# Shaping an antibody against a MoaF-like protein

How does an antibody grip a surface where acidic side chains sit beside greasy ones and exposed strand backbone? It has to cover the nonpolar patches while leaving charges and hydrogen-bonding groups with suitable partners. That is the problem posed by this MoaF-like domain-containing protein from Bacillota. All structures and effects on binding described here are computed, not measured.

Target sequence: MTMYEKLNGKQLEVKYETGAHYRMTYLSENELKWEALSEVAEGEATTGTEPYWAYEVAEGIYHIDWIEQDGMTAAQTVDFNKLQATAFLTWGDESERGGRGKILMHGTITVIG

Starting antibody Fv: VH: EVQLVESGGGVVQPGGSLRLSCAASGFTLSDNDLHWVRQAPGKGLEWVSVIYDVLGFAYYADSVKGRFSISRDDSKNSLYLQMNSLRTEDTALYYCAKDEQEGVFRGGFSFYYLDVWGQGTTVTVSS VL: QSVLTQPPSASGTPGQRVTISCSGSSSNIGRTYINWYQQLPGTAPKLLIYSDDKRPSGVPDRFSGSKSGTSASLAISGLQSEDEADYYCAASLILAHQVFGGGTKLTVL

Numbering runs sequentially along each chain. Antibody residues are marked VH or VL, and unmarked residues belong to the target. Each candidate is built from and compared with the baseline, the best design so far.

At the start, CDR-H2 lies against E17 and the strand around H106. CDR-H3 pairs its backbone with E39 and A41 and reaches an acidic cluster around E68, while CDR-L3 rests on I103.

## Candidate 1

Is predicted binding increased, decreased or unchanged by VL A96F? Decreased. This CDR-L3 alanine has no steady contact with the target, and the phenylalanine variant cannot be placed with confidence. The large ring may be hard to accommodate, but there are no reliable contacts to show why.

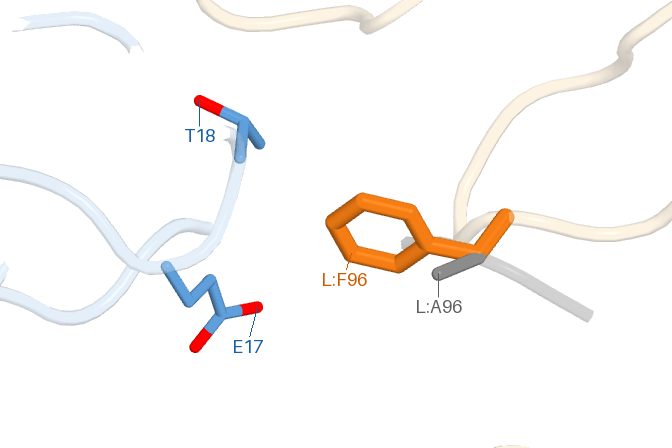
VL A96F near target E17 and T18, with the old side chain in gray, the new one in orange and target residues in blue. Dashes in these pictures mark polar contacts in a single prediction; only those that persist from model to model count as bonds in the text.

## Candidate 2

How does VH L55D/G108R with VL L95F stack up against the baseline in the prediction? Behind it. Originally, VH L55 covers Q84, H106, G107 and T108, VH G108 makes a backbone hydrogen bond to T18, and VL L95 touches E17 and I103. The variant has no dependable pose. Charging a packing residue or enlarging a glycine could each be costly, but the effects cannot be separated.

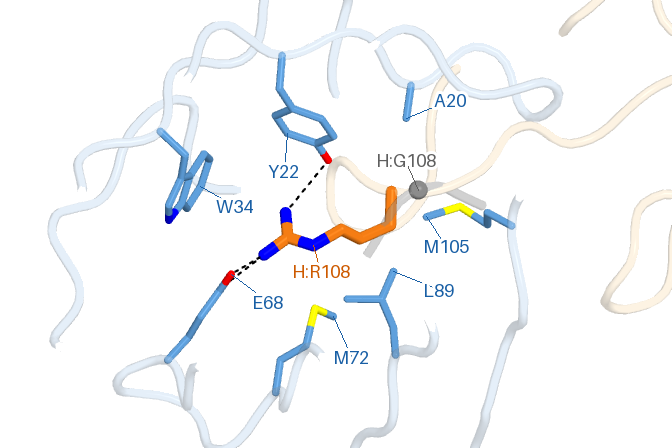
VH G108R among target Y22, W34, E68, M72 and M105.

## Candidate 3

What is VL S27K/R31K/L95Y expected to do to binding? Very little. In CDR-L1, VL S27 only grazes S95 and E96, and VL R31 grazes W91 and D93, so there may be little to lose. VL L95 sits against E17 and I103. The variant's pose is too uncertain to say what the replacements touch.

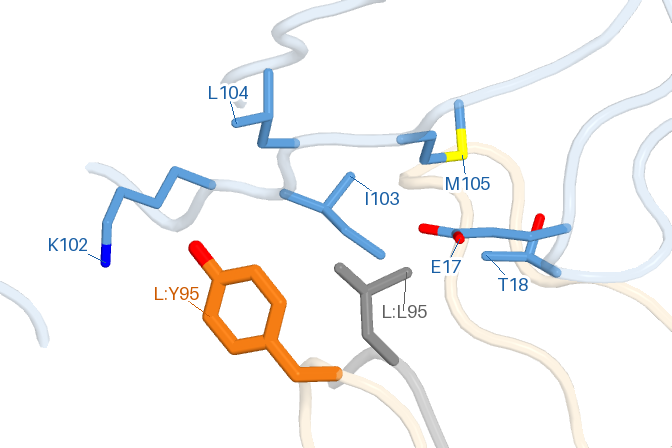
VL L95Y near target E17, I103 and L104.

## Candidate 4

Is modelled binding preserved, improved or reduced after VH G103S/F105N/G107R? Improved. All three mutations lie in CDR-H3. VH S103 rests on E39 and V40, where glycine only brushed E39. VH N105 keeps the phenylalanine's contact with E44. VH R107 lies against W91, whereas glycine merely skimmed Y22, L89, I103 and M105.

Filling the space beside two glycines and adding positive charge near an acidic surface plausibly help, though no single mutation can be credited. The gain comes despite losing the VH R106 salt bridge to D70 and the VH G108 hydrogen bond to T18. This becomes the baseline.

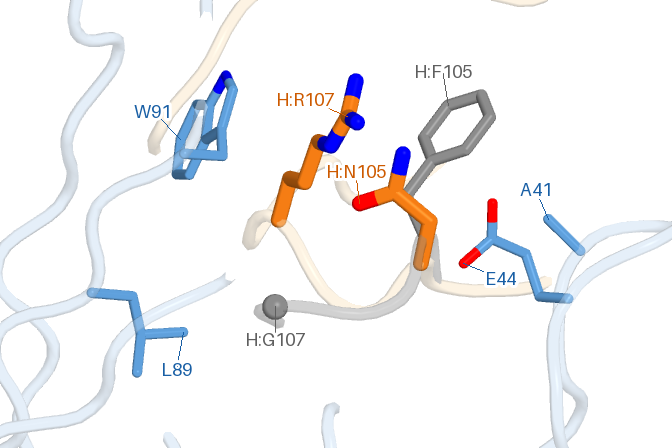
VH F105N/G107R with target A41, E44, L89 and W91.

## Candidate 5

Does VL R31K raise, lower or leave predicted binding? It leaves it about the same. In the current baseline, VL R31 forms a salt bridge with D93, and lysine forms it too. Either positive side chain seems to serve, and the arginine stays.

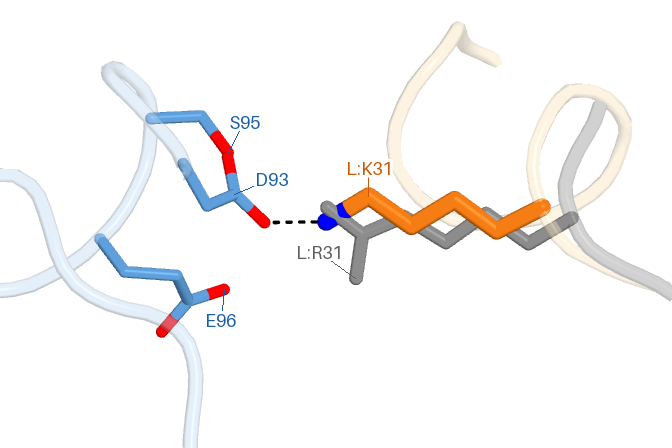
VL R31K beside target D93, S95 and E96.

## Candidate 6

Where does VH L55K stand against the baseline in computed binding? Behind it. Leucine lies across Q84 and H106 through T108, while the lysine variant finds no reliable pose. This single mutation suggests that the patch prefers a nonpolar cover to a charged one, which also fits the earlier aspartate variant.

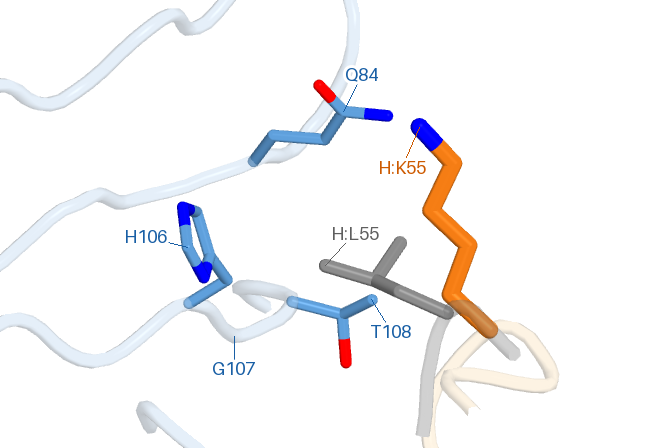
VH L55K beside target Q84, H106, G107 and T108.

## Candidate 7

And the expected effect of VH V54I with VL L95Y? Essentially none. VH V54 touches K15, Y16, E17 and G107, and isoleucine keeps only K15 and E17. VL Y95 retains the contact with I103 and adds a hydrogen bond to the L104 backbone, while VH R106 regains D70. Gains and losses may cancel, and neither mutation is kept.

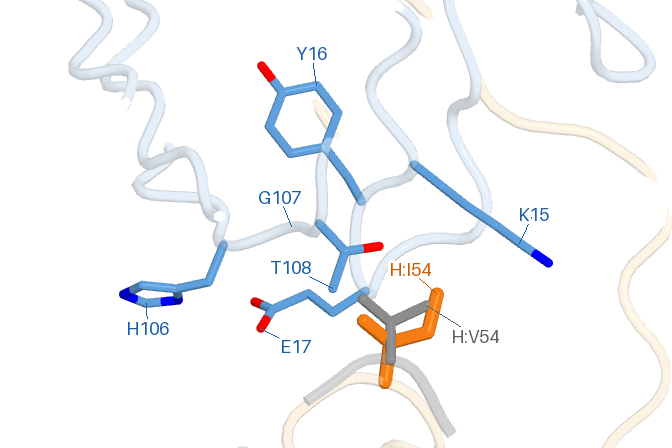
VH V54I near target K15, Y16, E17 and G107.

## Candidate 8

Does predicted binding hold, improve or weaken with VH E102T? It improves. Both glutamate and threonine make only glancing contact with E39, so direct packing does not explain the result. A likely reason is that removing a negative charge eases repulsion from the acidic target loop. Elsewhere, VL Y33 gains a hydrogen bond to the E42 backbone and VL I94 leaves W91. The mutation joins the baseline.

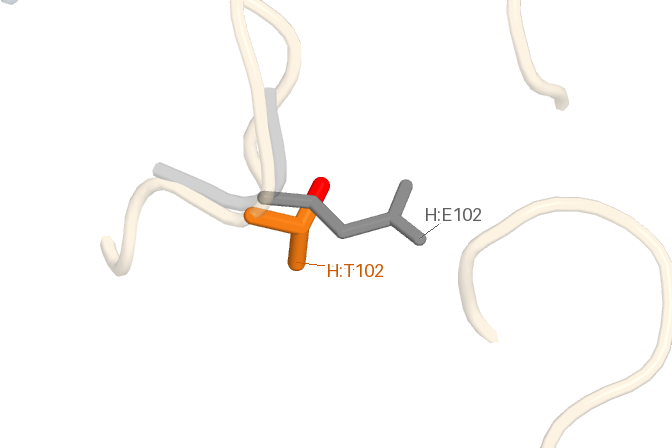
VH E102T, with no target residue close enough to be drawn.

## Candidate 9

Is computed binding increased, decreased or unchanged by VH N105F/R106V? Greatly decreased. VH R106 normally lies against W34 and M72 and forms a salt bridge with E68. Valine has neither the reach nor the charge, and touches E44 instead. The pose shifts: VH F105 sits by T18, G19, A20 and S38, away from the asparagine's partner E44, and pairs its backbone with E39 and A41.

VH R107 takes over E68, but CDR-H2 loses contact with K15, Y16 and T108. Losing the arginine is the likelier cause, since the starting design holds its pose with VH F105, although neither mutation is tested alone.

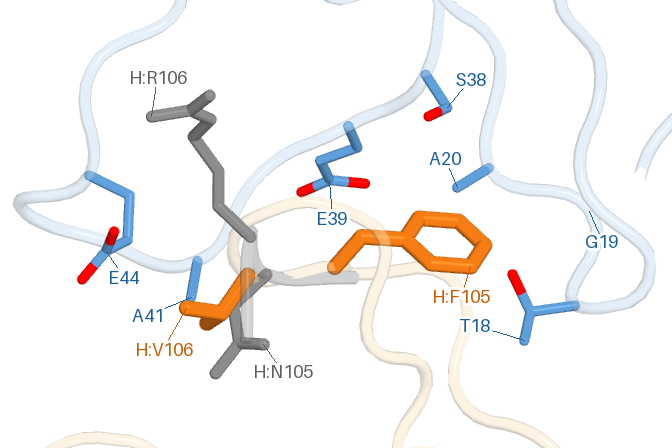
VH N105F/R106V with target A20, E39, A41 and E44.

## Candidate 10

How does VH Y52M/S103A compare with the baseline in the prediction? It comes out ahead. VH M52 rests on E17 as tyrosine did, and VH A103 touches E39 and V40 as serine did. The serine hydroxyl appears dispensable, but these unchanged contacts do not reveal the source of the gain. Both mutations are carried forward.

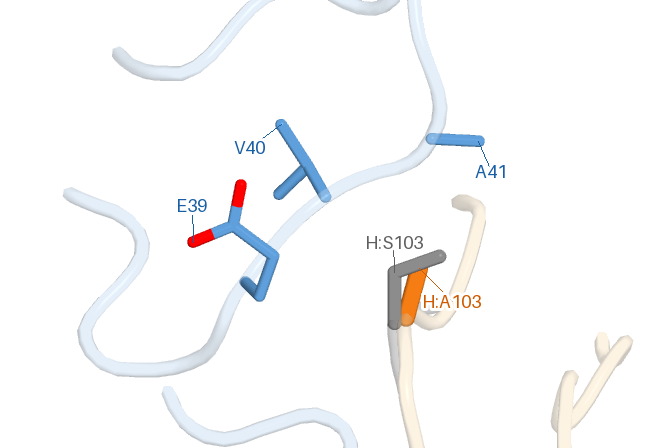
VH S103A beside target E39, V40 and A41.

## Candidate 11

What is VH T102S/R106K/S110P predicted to do to binding? Impair it severely. VH T102 is only a slight contact, but VH R106 engages W34, M72 and E68, and VH S110 both touches T18 and hydrogen-bonds to its backbone. No trustworthy pose emerges. Lysine lacks arginine's broad, flat tip, and proline has no hydroxyl and constrains the loop, so either could be responsible.

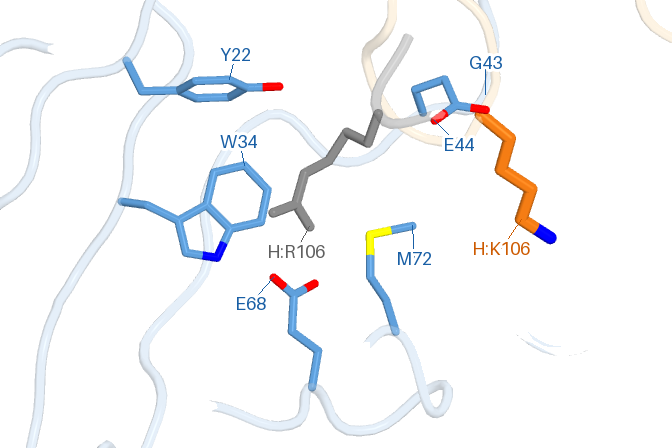
VH R106K, laid onto the earlier design's pose, near target W34, E44, E68 and M72.

## Candidate 12

Is expected binding preserved, improved or reduced following VL L95Y/A96F? Reduced. VL Y95 keeps I103, gives up E17 and hydrogen-bonds to the K102 backbone. VL F96 reaches E17 and T18, which alanine did not, while VH A103 loses V40. The added bulk may disturb the fit of CDR-H3, so extra contact need not mean a better interface.

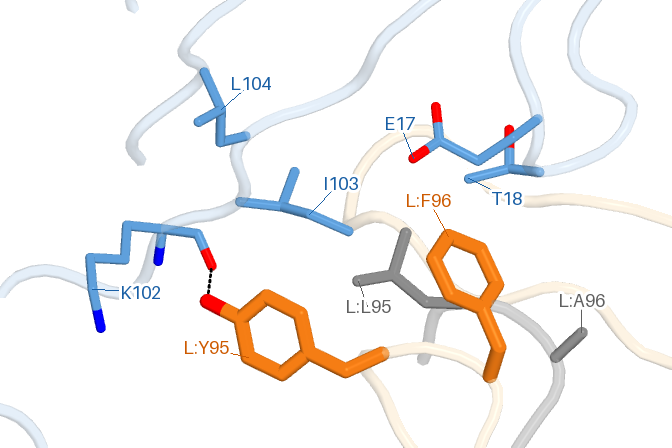
VL L95Y/A96F near target E17, T18, K102 and I103.

## Candidate 13

Does VH Q101N/R107Y raise, lower or leave modelled binding? It lowers it. VH position 101 is at the fringe near G19 either way. VH Y107 covers M72 and W91 as arginine does, but cannot keep the salt bridge that arginine now makes with E44. VH R106 trades W34 for E44 and D70, and VH D53 loses its salt bridge to K15. The result suggests that VH position 107 needs charge as well as bulk, though the mutations are not separated.

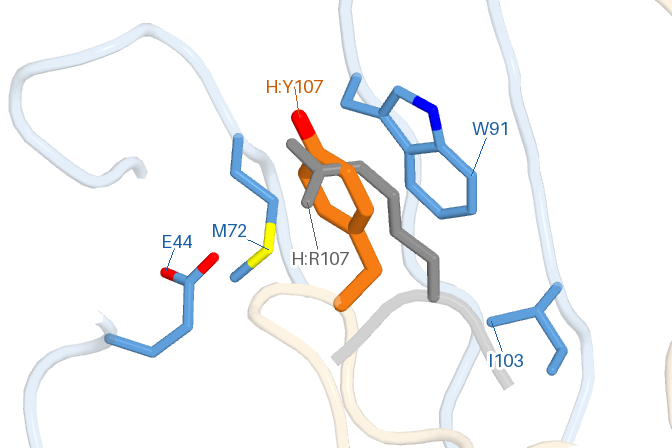
VH R107Y with target E44, M72, W91 and I103.

## Candidate 14

How does VH F57I with VL D52N/A96F stack up in predicted binding? Behind the baseline. VH I57 keeps the phenylalanine's contacts with E17 and H106, and VL position 52 has no steady partner before or after. VL F96 touches T18, but VH A103 loses V40, VL Y33 loses A41 and VL L95 loses E17. The ring may again be unsettling other contacts.

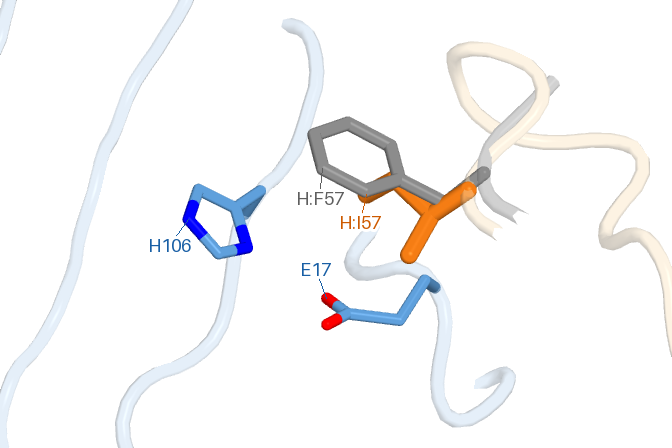
VH F57I beside target E17 and H106.

## Candidate 15

What is the computed effect of VL L95Y alone? Next to none. Tyrosine stays on I103 and exchanges the E17 contact for a hydrogen bond to the L104 backbone, apparently an even trade. This points to VL A96F as the liability in candidate 12. Leucine is retained.

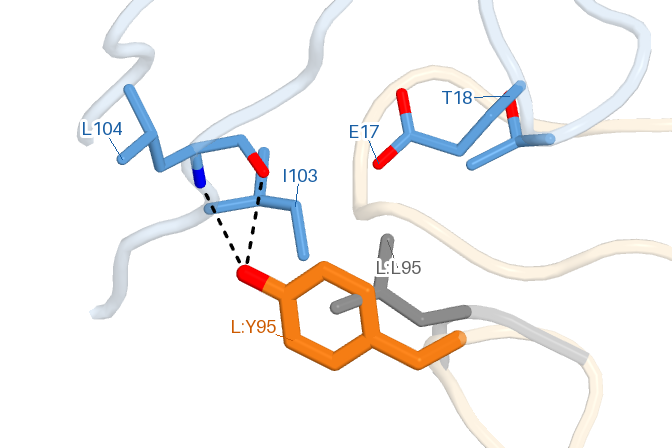
VL L95Y with target E17, T18, I103 and L104.

## Candidate 16

Does predicted binding hold, improve or weaken with VH A58P and VL L95Y? It weakens. VL Y95 makes the same contacts as it does alone, and VH Q101 gains a hydrogen bond to the T18 backbone. That implicates VH A58P, although neither alanine nor proline steadily touches the target. Proline may strain CDR-H2, but the contacts give no explanation.

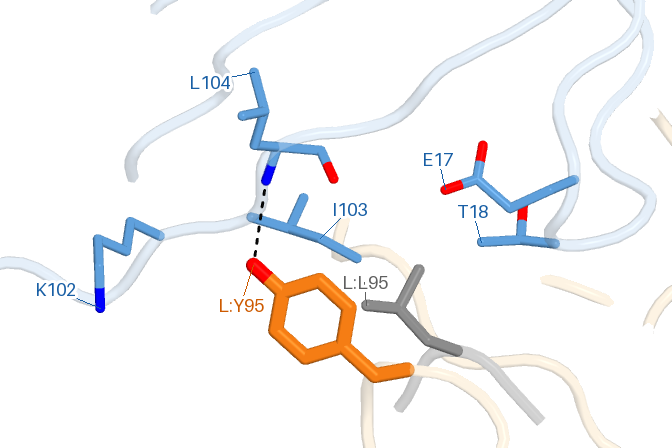
VL L95Y near target E17, K102, I103 and L104.

## Candidate 17

Is expected binding increased, decreased or unchanged by VH F57I with VL A96F? Decreased. VH I57 still meets E17 and H106, and VL F96 gains E17 and T18. Meanwhile VH S110 stops packing against T18, VH A103 loses V40 and VL Y33 loses A41. The loss seen in candidate 14 therefore does not require VL D52N. Every variant containing VL A96F falls behind, while the effect of VH F57I alone remains unknown.

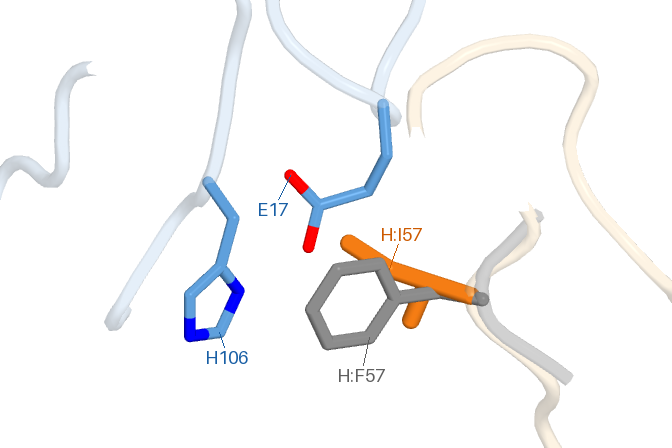
VH F57I next to target E17 and H106.

## Which design comes out best?

Candidate 10 does, carrying VH Y52M/E102T/G103A/F105N/G107R and an unchanged VL. Its predicted binding is far better than that of the starting antibody, and its modelled interface is moderately confident.

Final sequence: VH: EVQLVESGGGVVQPGGSLRLSCAASGFTLSDNDLHWVRQAPGKGLEWVSVIMDVLGFAYYADSVKGRFSISRDDSKNSLYLQMNSLRTEDTALYYCAKDEQTAVNRRGFSFYYLDVWGQGTTVTVSS VL: QSVLTQPPSASGTPGQRVTISCSGSSSNIGRTYINWYQQLPGTAPKLLIYSDDKRPSGVPDRFSGSKSGTSASLAISGLQSEDEADYYCAASLILAHQVFGGGTKLTVL

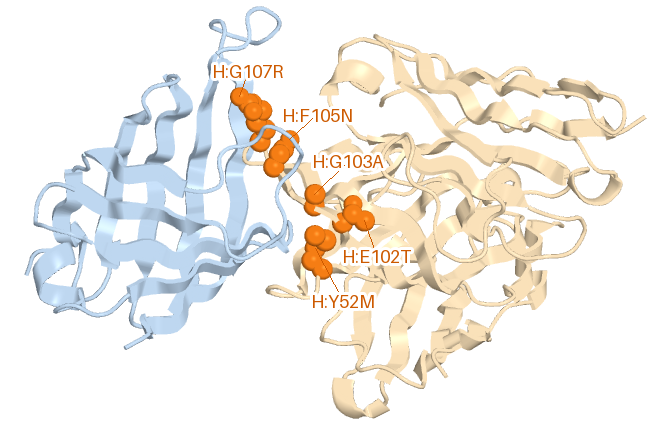
The final complex, with the target in pale blue, the binder in pale orange and side chains that differ from the start as orange spheres.

## What does this target want from a binder?

The predictions favor a CDR-H3 that offers both positive charge and packing surface. VH R106 pairs with E68 while lying on W34 and M72, and VH R107 pairs with E44 while covering M72 and W91. Along the acidic loop, they favor a neutral residue at VH 102 and a small side chain at VH 103. The backbone bonds from VH V104 to E39 and A41, and the hydrogen bond from VH S110 to T18, persist from the starting design to the final one.

In CDR-H2, the predictions favor nonpolar side chains over E17 and the H106 strand, particularly VH L55. In the light chain, VL 95 can cover I103 with leucine or tyrosine, and VL 31 can meet D93 with arginine or lysine.

They disfavor charge at VH 55, a bulky ring at VL 96 and proline at VH 58. Replacing either CDR-H3 arginine or VH S110 also looks risky, although those changes appear only in combination with others.